# Editing a minibinder against the phosphohistidine phosphatase SixA

A histidine flanked by arginines marks the binding site on SixA, a phosphohistidine phosphatase from Jeotgalibaca. The binder is a 93-residue helical miniprotein. Every structure and binding outcome here is predicted, and none is measured.

Target sequence: MKGELLLIRHGKAGSAEPNKNDFYRPLTEKGRAEFTTFLQTIQSQIATEGLEVWTSPLTRAKQTAALFTTELELPTYAEKVFLADGNLEACLNALKMKPNFRVACVGHEPFMSMWVHELTGVRTPFHKGAMMRIVFDGADVKLDWKQSPKS

Starting binder: EEPENDEDFANETPEEKEARERRKRELLEAFLAAAKEHAKLAPGNPELLRLIAEQTYLAKKEKKSSPDPSDLYEMLQNFKAFMTRKIAEAAAQ

Backbone model:
């Protein structure tokens, strides 16, 4: 496999309610603003040519993907169930279909940090809205950089 | 000593602060109940402890007194679903 993978944890969301469907819990206004400001500060580090955006179908992830596509002037994003249920094998199978892929994935903890560790050997947690770039060069898979919204 | 950062809540009334803190306690109770049930499914699995430790570390870097209970609850639900799937896959082989 050869390409670039951006892993993104969705931005700050509203409070969860126990025993309620959590699918629709949205980003807060502060979460939207913080992620947007973060993107503006780091967008020069993101190669956008041919960049596809994949997201978990959960509302907070889709809203994060929408902010990402809007700020980077990308046309759209696609929903991928494997970003919601943490199925790395399904994600890698989808990436294998693309020569020289450039894909950004919006997902959730703990899956994003588990994927970084499985792919690169690096153990590092994601802040909300954090982004990490992984470079694939055949069997050589490396964590290139990580960026987090400033507090 | 580093006080808790309350900048996100600067215009909060005392009643709003009390409601927010009550909400935090309710979510933490839900997290602990769910963690107890998770321990029955995957006893001795160190990944849950590591996830909790990582969130505690992040909270301290943000100068907060504790992890966000909504984040802990979400992560536990995701991890529980993931482990349930992995156990089922292993049993099917």
């Amino acid at each position: 496999m050869k390409g670039e993978l951006l892993l993104i944890r969705h931005g700050k969301a509203g409070s969860a309610e126990p025993n309620k469907n959590d699918f629709y819990r949205p980003l807060t206004e502060k979460g939207r603003a913080e992620f947007t400001t973060f993107l503006q500060t780091i967008q020069s580090q993101i190669a956008t040519e041919g960049l596809e955006v994949w997201t978990s179908p959960l509302t907070r992830a889709k809203q994060t993907a929408a902010l990402f596509t809007t700020e980077l002037e990308l046309p759209t994003y696609a929903e991928k169930v494997f970003l919601a249920d943490g199925n790395l094998e399904a994600c890698l199978n989808a990436l294998k279909m693309k020569p020289n892929f450039r894909v950004a994935c919006v997902g959730h903890e703990p899956f994003m940090s588990m994927w970084v560790h499985e792919l690169t050997g690096v153990r590092t947690p994601f802040h909300k809205g954090a982004m990490m770039r992984i470079v694939f060069d055949g069997a050589d898979v490396k964590l290139d950089w990580k960026q987090s919204p400033k507090s | 000593e580093e006080p808790e950062n309350d900048e996100d809540f600067a215009n909060e009334t005392p009643e709003e602060k009390e409601a927010r803190e009550r909400r935090k306690r309710e979510l933490l109770e839900a997290f602990l109940a769910a963690a107890k049930e998770h321990a029955k499914l995957a006893p001795g699995n160190p990944e849950l402890l590591r996830l909790i430790a990582e969130q505690t570390y992040l909270a301290k870097k943000e100068k907060k007194s504790s992890p966000d209970p909504s984040d802990l609850y979400e992560m536990l639900q995701n991890f529980k679903a993931f482990m349930t799937r992995k156990i089922a896959e292993a049993a099917a082989q």

Each round applies two script-chosen edits to the working design, meaning the best binder so far. Edits carry forward only where stated.

## The helix 1 flank and its neighbours

Round 1 combines L58K and Y73L. Binder L58, on helix 2, rests against target P125 and H127, and Y73, on helix 3, against target P18. With both edits installed, the binder is predicted to be far inferior. No reliable pose emerges. A charge in place of a nonpolar contact may be costly, but the edits are not separated.

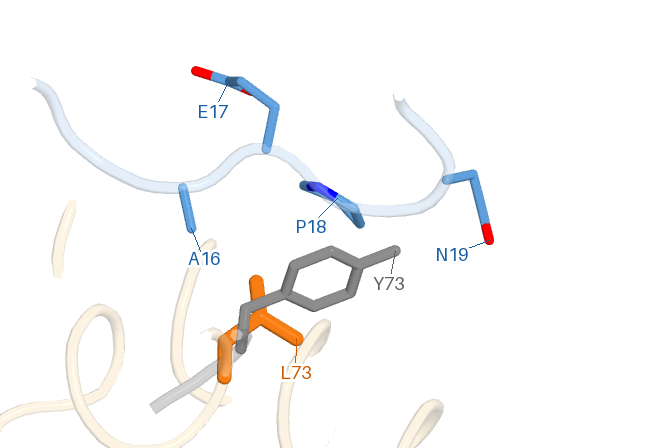
Y73L is shown near target A16, E17, P18 and N19, with the old side chain gray, the new one orange and target residues blue. Each close-up shows one of several predicted models, with close polar atoms joined by dashes; the text follows the consensus of the predictions, so the two can differ.

Round 2 pairs R23K with R85L. Binder R23, on helix 1, forms a salt bridge with target E17, while R85, on helix 3, hydrogen-bonds to the backbone of target D85. Introduced into the working design, the edits produce a large loss in predicted binding. The binder's placement becomes uncertain. Lysine keeps the charge, whereas a leucine side chain cannot donate a hydrogen bond, which may contribute.

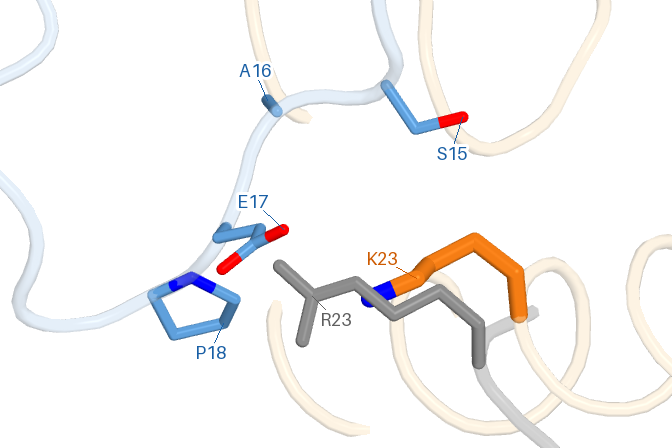
R23K is shown near target S15, A16, E17 and P18.

Round 3 makes D71S and Y73L on helix 3. Binder D71 forms salt bridges with target R9 and K128, and Y73 lies against target P18. The variant is computed to bind far more strongly and becomes the working design. S71 hydrogen-bonds to target K128, and L73 grazes target A16. The pose shifts: helix 1 gives up contacts with target A16, E17 and P18, while binder R50 reaches target E118 and binder E54 meets target M114 and H117. The smaller side chains may let helix 2 settle closer. Because Y73L is tolerated here, L58K is the likelier liability in round 1.

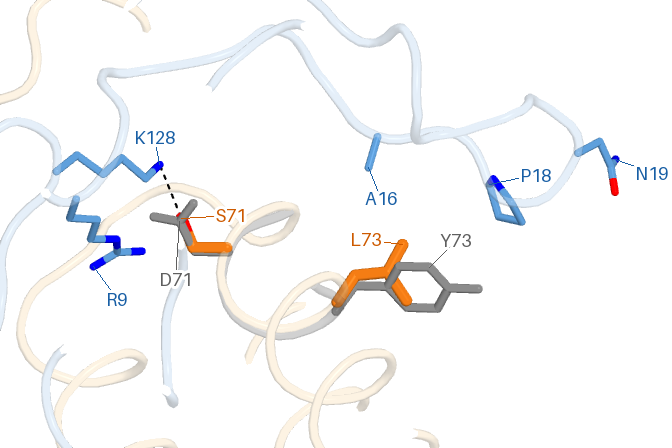
D71S and Y73L are shown with target R9, A16, P18, N19 and K128.

## The loops and the face of helix 3

Round 4 makes two loop edits, E7D and N45H. Binder E7 only brushes target K30, and N45 has no persistent target contact. In the prediction, the variant binds much worse. D7 still brushes K30, and H45 stays unengaged. Elsewhere, binder D8 gains contacts with target K12 and K30, while binder E74 leans on target R25 and loses its hydrogen bond to target H108. These changes do not clearly explain so large a drop.

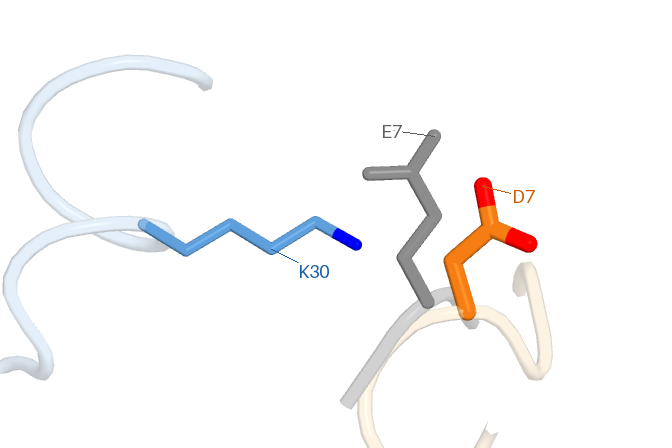
E7D is shown beside target K30.

Round 5 introduces M75Y and F82V on helix 3. Binder M75 sits against target E109 and P110, and F82 against target F111 and M114. Given these edits, the binder is expected to bind far worse. No dependable complex is found. Tyrosine may be too bulky to replace flexible methionine, valine may be too short to reach the hydrophobic patch, or both.

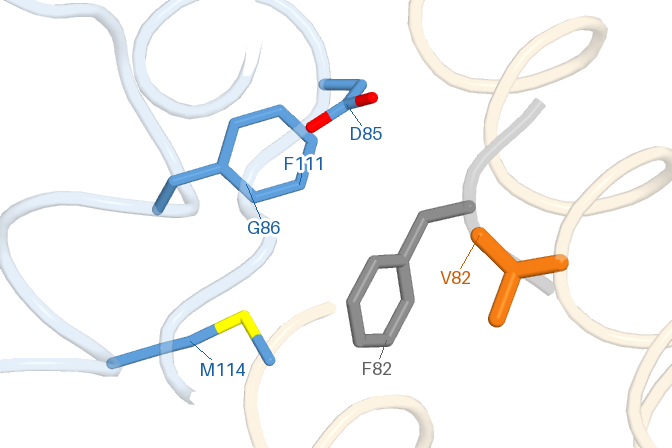
F82V, laid onto the earlier pose, is shown with target D85, G86, F111 and M114.

Round 6 combines R50Q and E74K. Binder R50, on helix 2, pairs with target E118. Binder E74, on helix 3, hydrogen-bonds to target H10 and H108 and forms salt bridges with target R25 and R60. Predicted binding deteriorates sharply, and the pose is unresolved. The glutamate plausibly stands in for a phosphate in this basic pocket, where lysine would be repelled, although losing the R50 salt bridge may also matter.

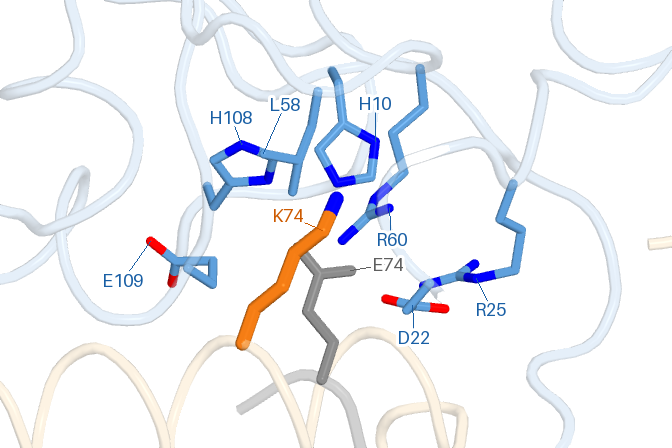
E74K, laid onto the earlier pose, is shown with target residues including H10, R25, R60 and H108.

## Helix 2 and the rim of the site

Round 7 makes H38L and S65N. Binder H38, on helix 1, has no lasting target contact, and S65, at the end of helix 2, lightly touches target H127. With these edits installed, the binder is predicted to be superior, and both carry forward. N65 now rests on H127, while L38 remains outside the interface. Binder E4 engages target K128 as binder D68 releases it, and binder L58 gains contact with target P125. Asparagine's longer reach may help, though an indirect effect of L38 cannot be excluded.

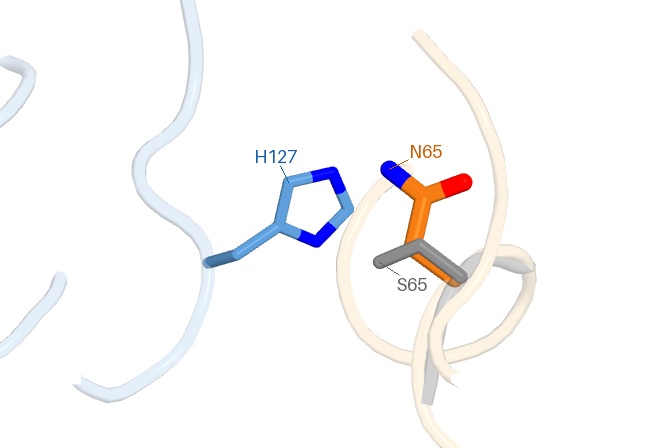
S65N is shown beside target H127.

Round 8 introduces D8W and S70W. Binder D8, in the N-terminal loop, forms a salt bridge with target K30. Binder S70, on helix 3, fits against target S15 and A16 and hydrogen-bonds to the A16 backbone. The edits produce a large loss in computed binding. W8 lies on target A13, G14 and T28, and W70 keeps its neighbours but lacks the hydrogen bond. The pose shifts, and binder E4 loses target K128. Added bulk apparently fails to replace these polar contacts.

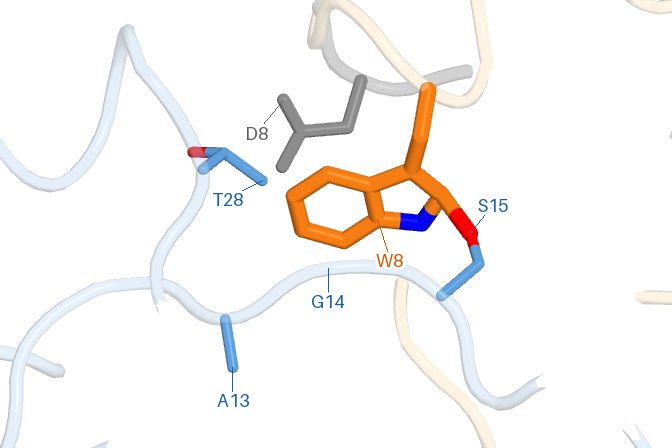
D8W is shown with target A13, G14, S15 and T28, with the old binder laid onto the new pose.

Round 9 pairs E7D with L58A. Binder E7 now forms salt bridges with target K30 and K150, and L58 covers target P110, S113 and P125. The variant is modelled as binding far less strongly than the working design. D7 reaches only K30, A58 touches only P110, and binder S66 loses its hydrogen bond to target K128. Both side chains seem too short, and since E7D also features in round 4, the loss cannot be assigned to L58A alone.

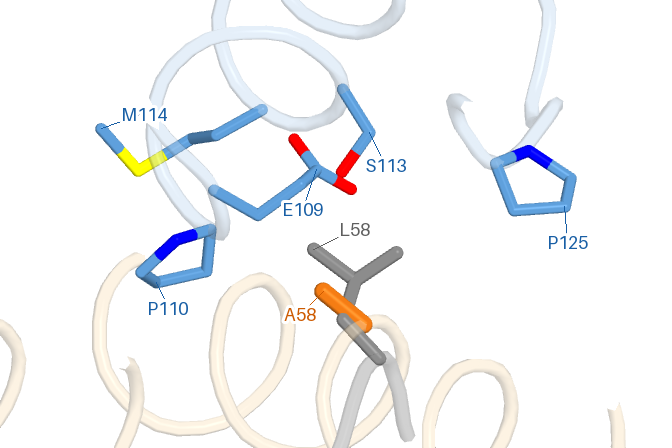
L58A is shown with target E109, P110, S113, M114 and P125.

Round 10 makes E2N and M75R. The backbone of binder loop residue E2 hydrogen-bonds to target H127, and M75 lies against target E109 and P110. The variant is predicted to bind worse. N2 disengages, while R75 keeps methionine's contacts and adds a salt bridge to E109, but sits close to target R9. Binder R50 also loses target E118. Repulsion from R9 may offset the new ion pair, and arginine, like tyrosine, may fit this space less well than methionine.

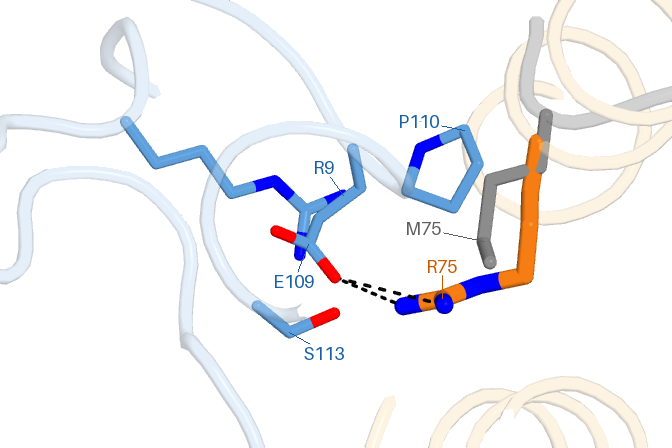
M75R is shown with target R9, E109, P110 and S113.

Round 11 introduces R50E and L51H on helix 2. Binder R50 pairs with target E118, and L51 skims target M114. Given these edits, the binder is expected to bind much worse. It adopts no convincing pose. Glutamate would plausibly repel E118, while histidine brings polarity to a nonpolar edge.

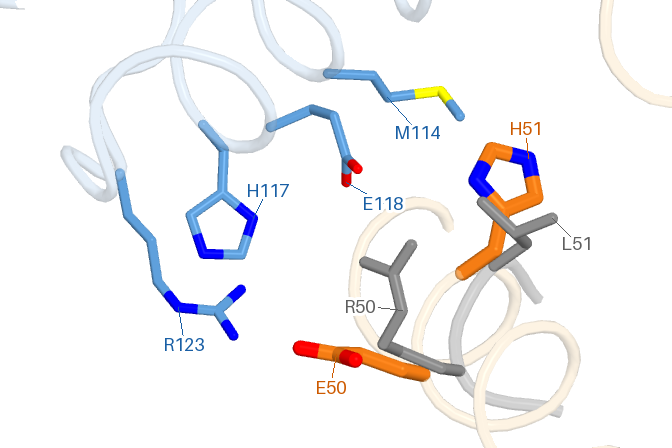
R50E and L51H, laid onto the earlier pose, are shown with target M114, H117, E118 and R123.

Round 12 combines E2V and S70N. Binder E2 bonds through its backbone to target H127, and S70 nestles against target S15 and A16, bonding to the latter's backbone. Modelled binding deteriorates greatly. Neither new residue holds a stable contact, and binder S66 loses target K128. Together with round 8, this suggests that position 70 suits a small hydroxyl side chain, though neither round isolates it.

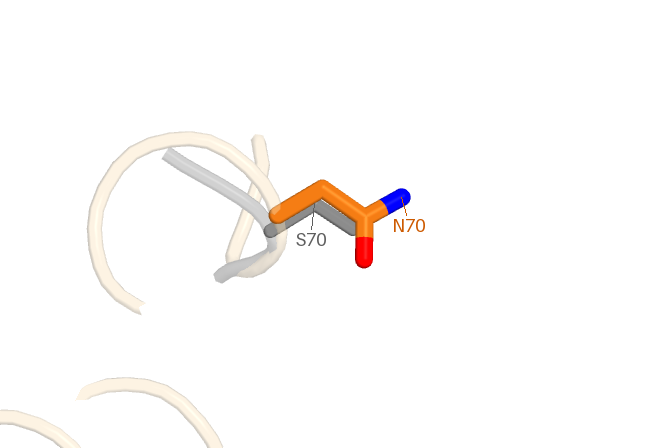
S70N is shown with the old binder laid onto the new pose and no target residue near enough to draw.

## The histidine pocket and its surroundings

Round 13 makes E4M and E74G. Binder loop residue E4 holds target K128 by a salt bridge and a hydrogen bond to its backbone, while E74 engages target H10, H108, R25 and R60. With these edits installed, the binder is predicted to be far inferior. It docks differently, with M4 unengaged and G74 just grazing target N87. Removing the carboxylates probably releases both anchors, and glycine may also weaken helix 3.

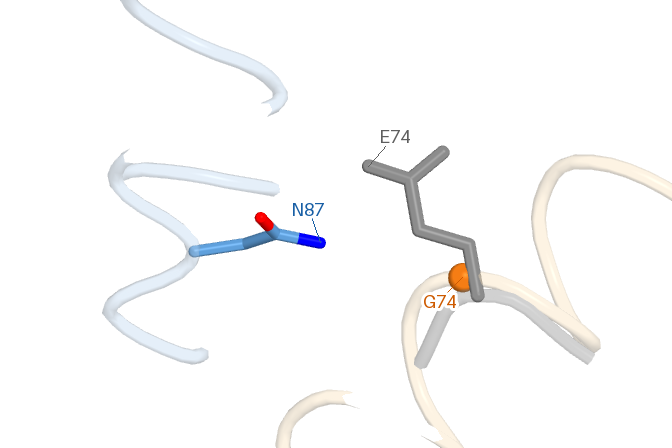
E74G is shown near target N87, with the old binder laid onto the new pose.

Round 14 pairs E62K with S66T. Binder E62, on helix 2, forms a salt bridge with target R9, and S66, in the following loop, hydrogen-bonds to target K128. The edits produce a large loss in predicted binding, leaving no trustworthy pose. Lysine facing R9 is a plausible cause, although threonine's extra methyl group could also disturb the loop.

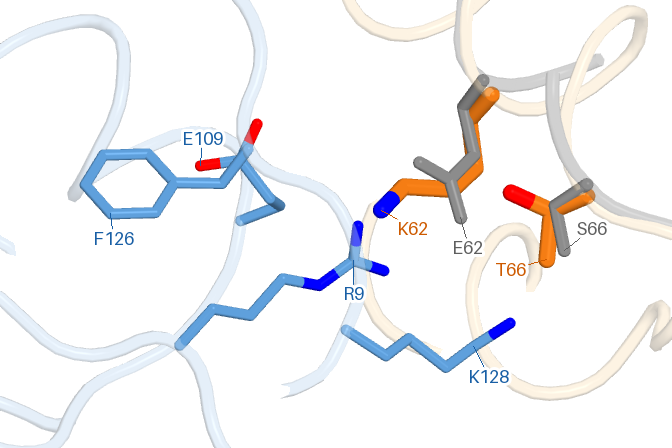
E62K and S66T, laid onto the earlier pose, are shown with target R9, E109, F126 and K128.

Round 15 introduces L51A and N78D. Binder L51 makes marginal contact with target M114. Binder N78, on helix 3, hydrogen-bonds to the backbone of target E109 and rests on target F111. The variant is computed to bind far less strongly than the working design and cannot be placed reliably. If the asparagine donates to a backbone carbonyl, aspartate could not replace it and would add negative charge near E109. The share due to L51A is unknown.

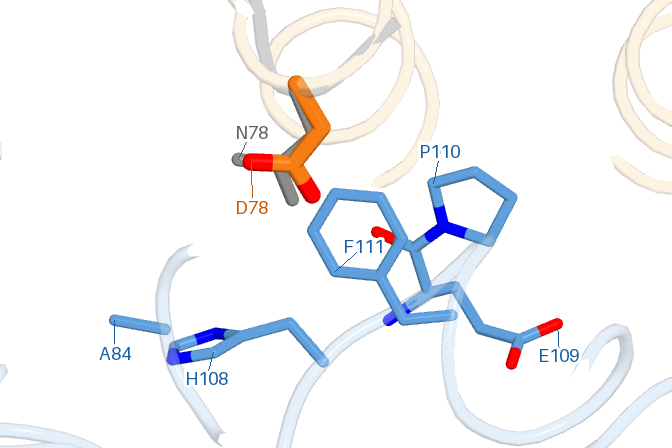
N78D, laid onto the earlier pose, is shown with target A84, H108, E109, P110 and F111.

Round 16 combines E54W and E74D. Binder E54, on helix 2, lies against target M114 and H117 and hydrogen-bonds to the latter, while E74 bonds to the pocket's histidines and arginines. In the prediction, the variant binds worse. W54 contacts target M114, H117 and R123 without the hydrogen bond, and binder R50 loses target E118. D74 retains target R25 and R60, but misses both histidines and sits near the like-charged target D22. Keeping the charge may explain why this loss is milder than those involving lysine or glycine at position 74.

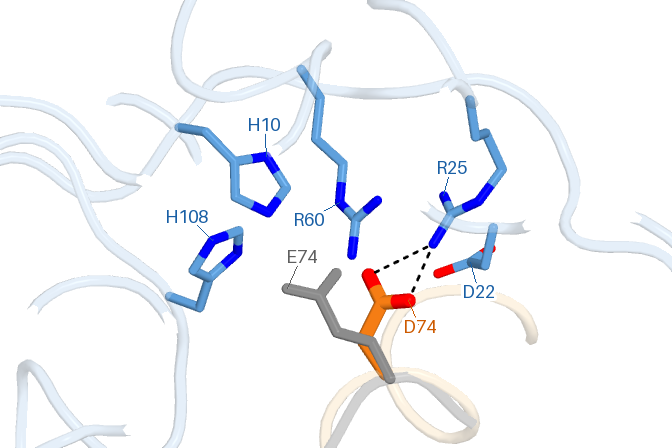
E74D is shown with target H10, D22, R25, R60 and H108.

Round 17 makes E4K and R85Q. Binder E4 holds the side chain and backbone of target K128, and R85 hydrogen-bonds to the backbone of target D85. Given these edits, the binder is expected to bind far worse. No clear binding geometry results. Lysine probably repels K128, and glutamine, like leucine in round 2, may fail to reproduce the arginine's contact.

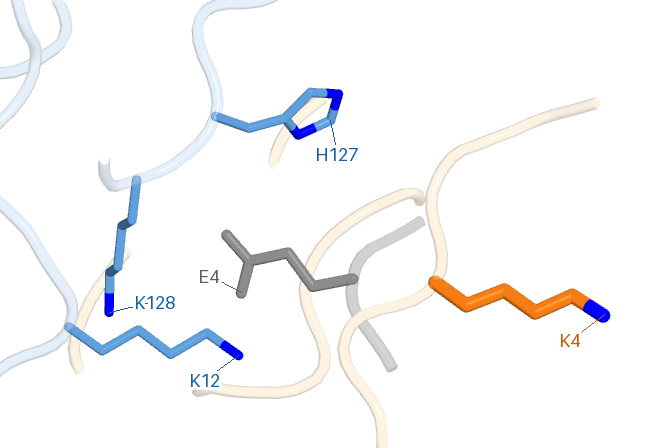
E4K is shown with target K12, H127 and K128.

## The whole interface

The best design comes from round 7 and carries H38L, S65N, D71S and Y73L. It is predicted to bind far better than the starting binder, with a confidently modelled interface.

Final binder: EEPENDEDFANETPEEKEARERRKRELLEAFLAAAKELAKLAPGNPELLRLIAEQTYLAKKEKKNSPDPSSLLEMLQNFKAFMTRKIAEAAAQ

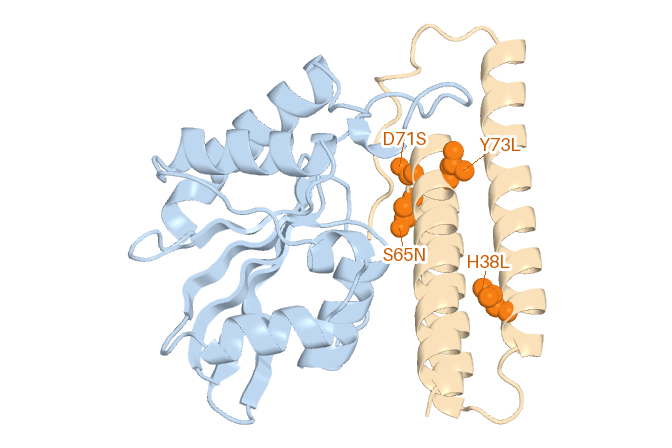
The final complex is shown with the target pale blue, the binder pale orange and the side chains that differ from the start as orange spheres.

Because the edits come in pairs, preferences at single positions remain inferences. The predictions favor a glutamate at binder position 74, charged to meet target R25 and R60 and long enough to reach target H10 and H108. Beside this anchor, they favor substantial nonpolar side chains, binder L58, M75 and F82, over the surface formed by target P110, F111, M114 and P125. Binder S70, N78 and R85 supply hydrogen bonds to the target backbone. Serine at position 71 with leucine at 73 is preferred to the original pair, as is asparagine at 65 with leucine at 38.

Around the rim, the predictions favor complementary charges: binder E4 for target K128, E7 and D8 for target K30, E62 for target R9, and R50 for target E118. They disfavor reversing these charges, shortening binder E7, L58, E74 or F82, enlarging S70, placing a charge at position 58, 75 or 78, and trading a fitted polar contact for aromatic bulk.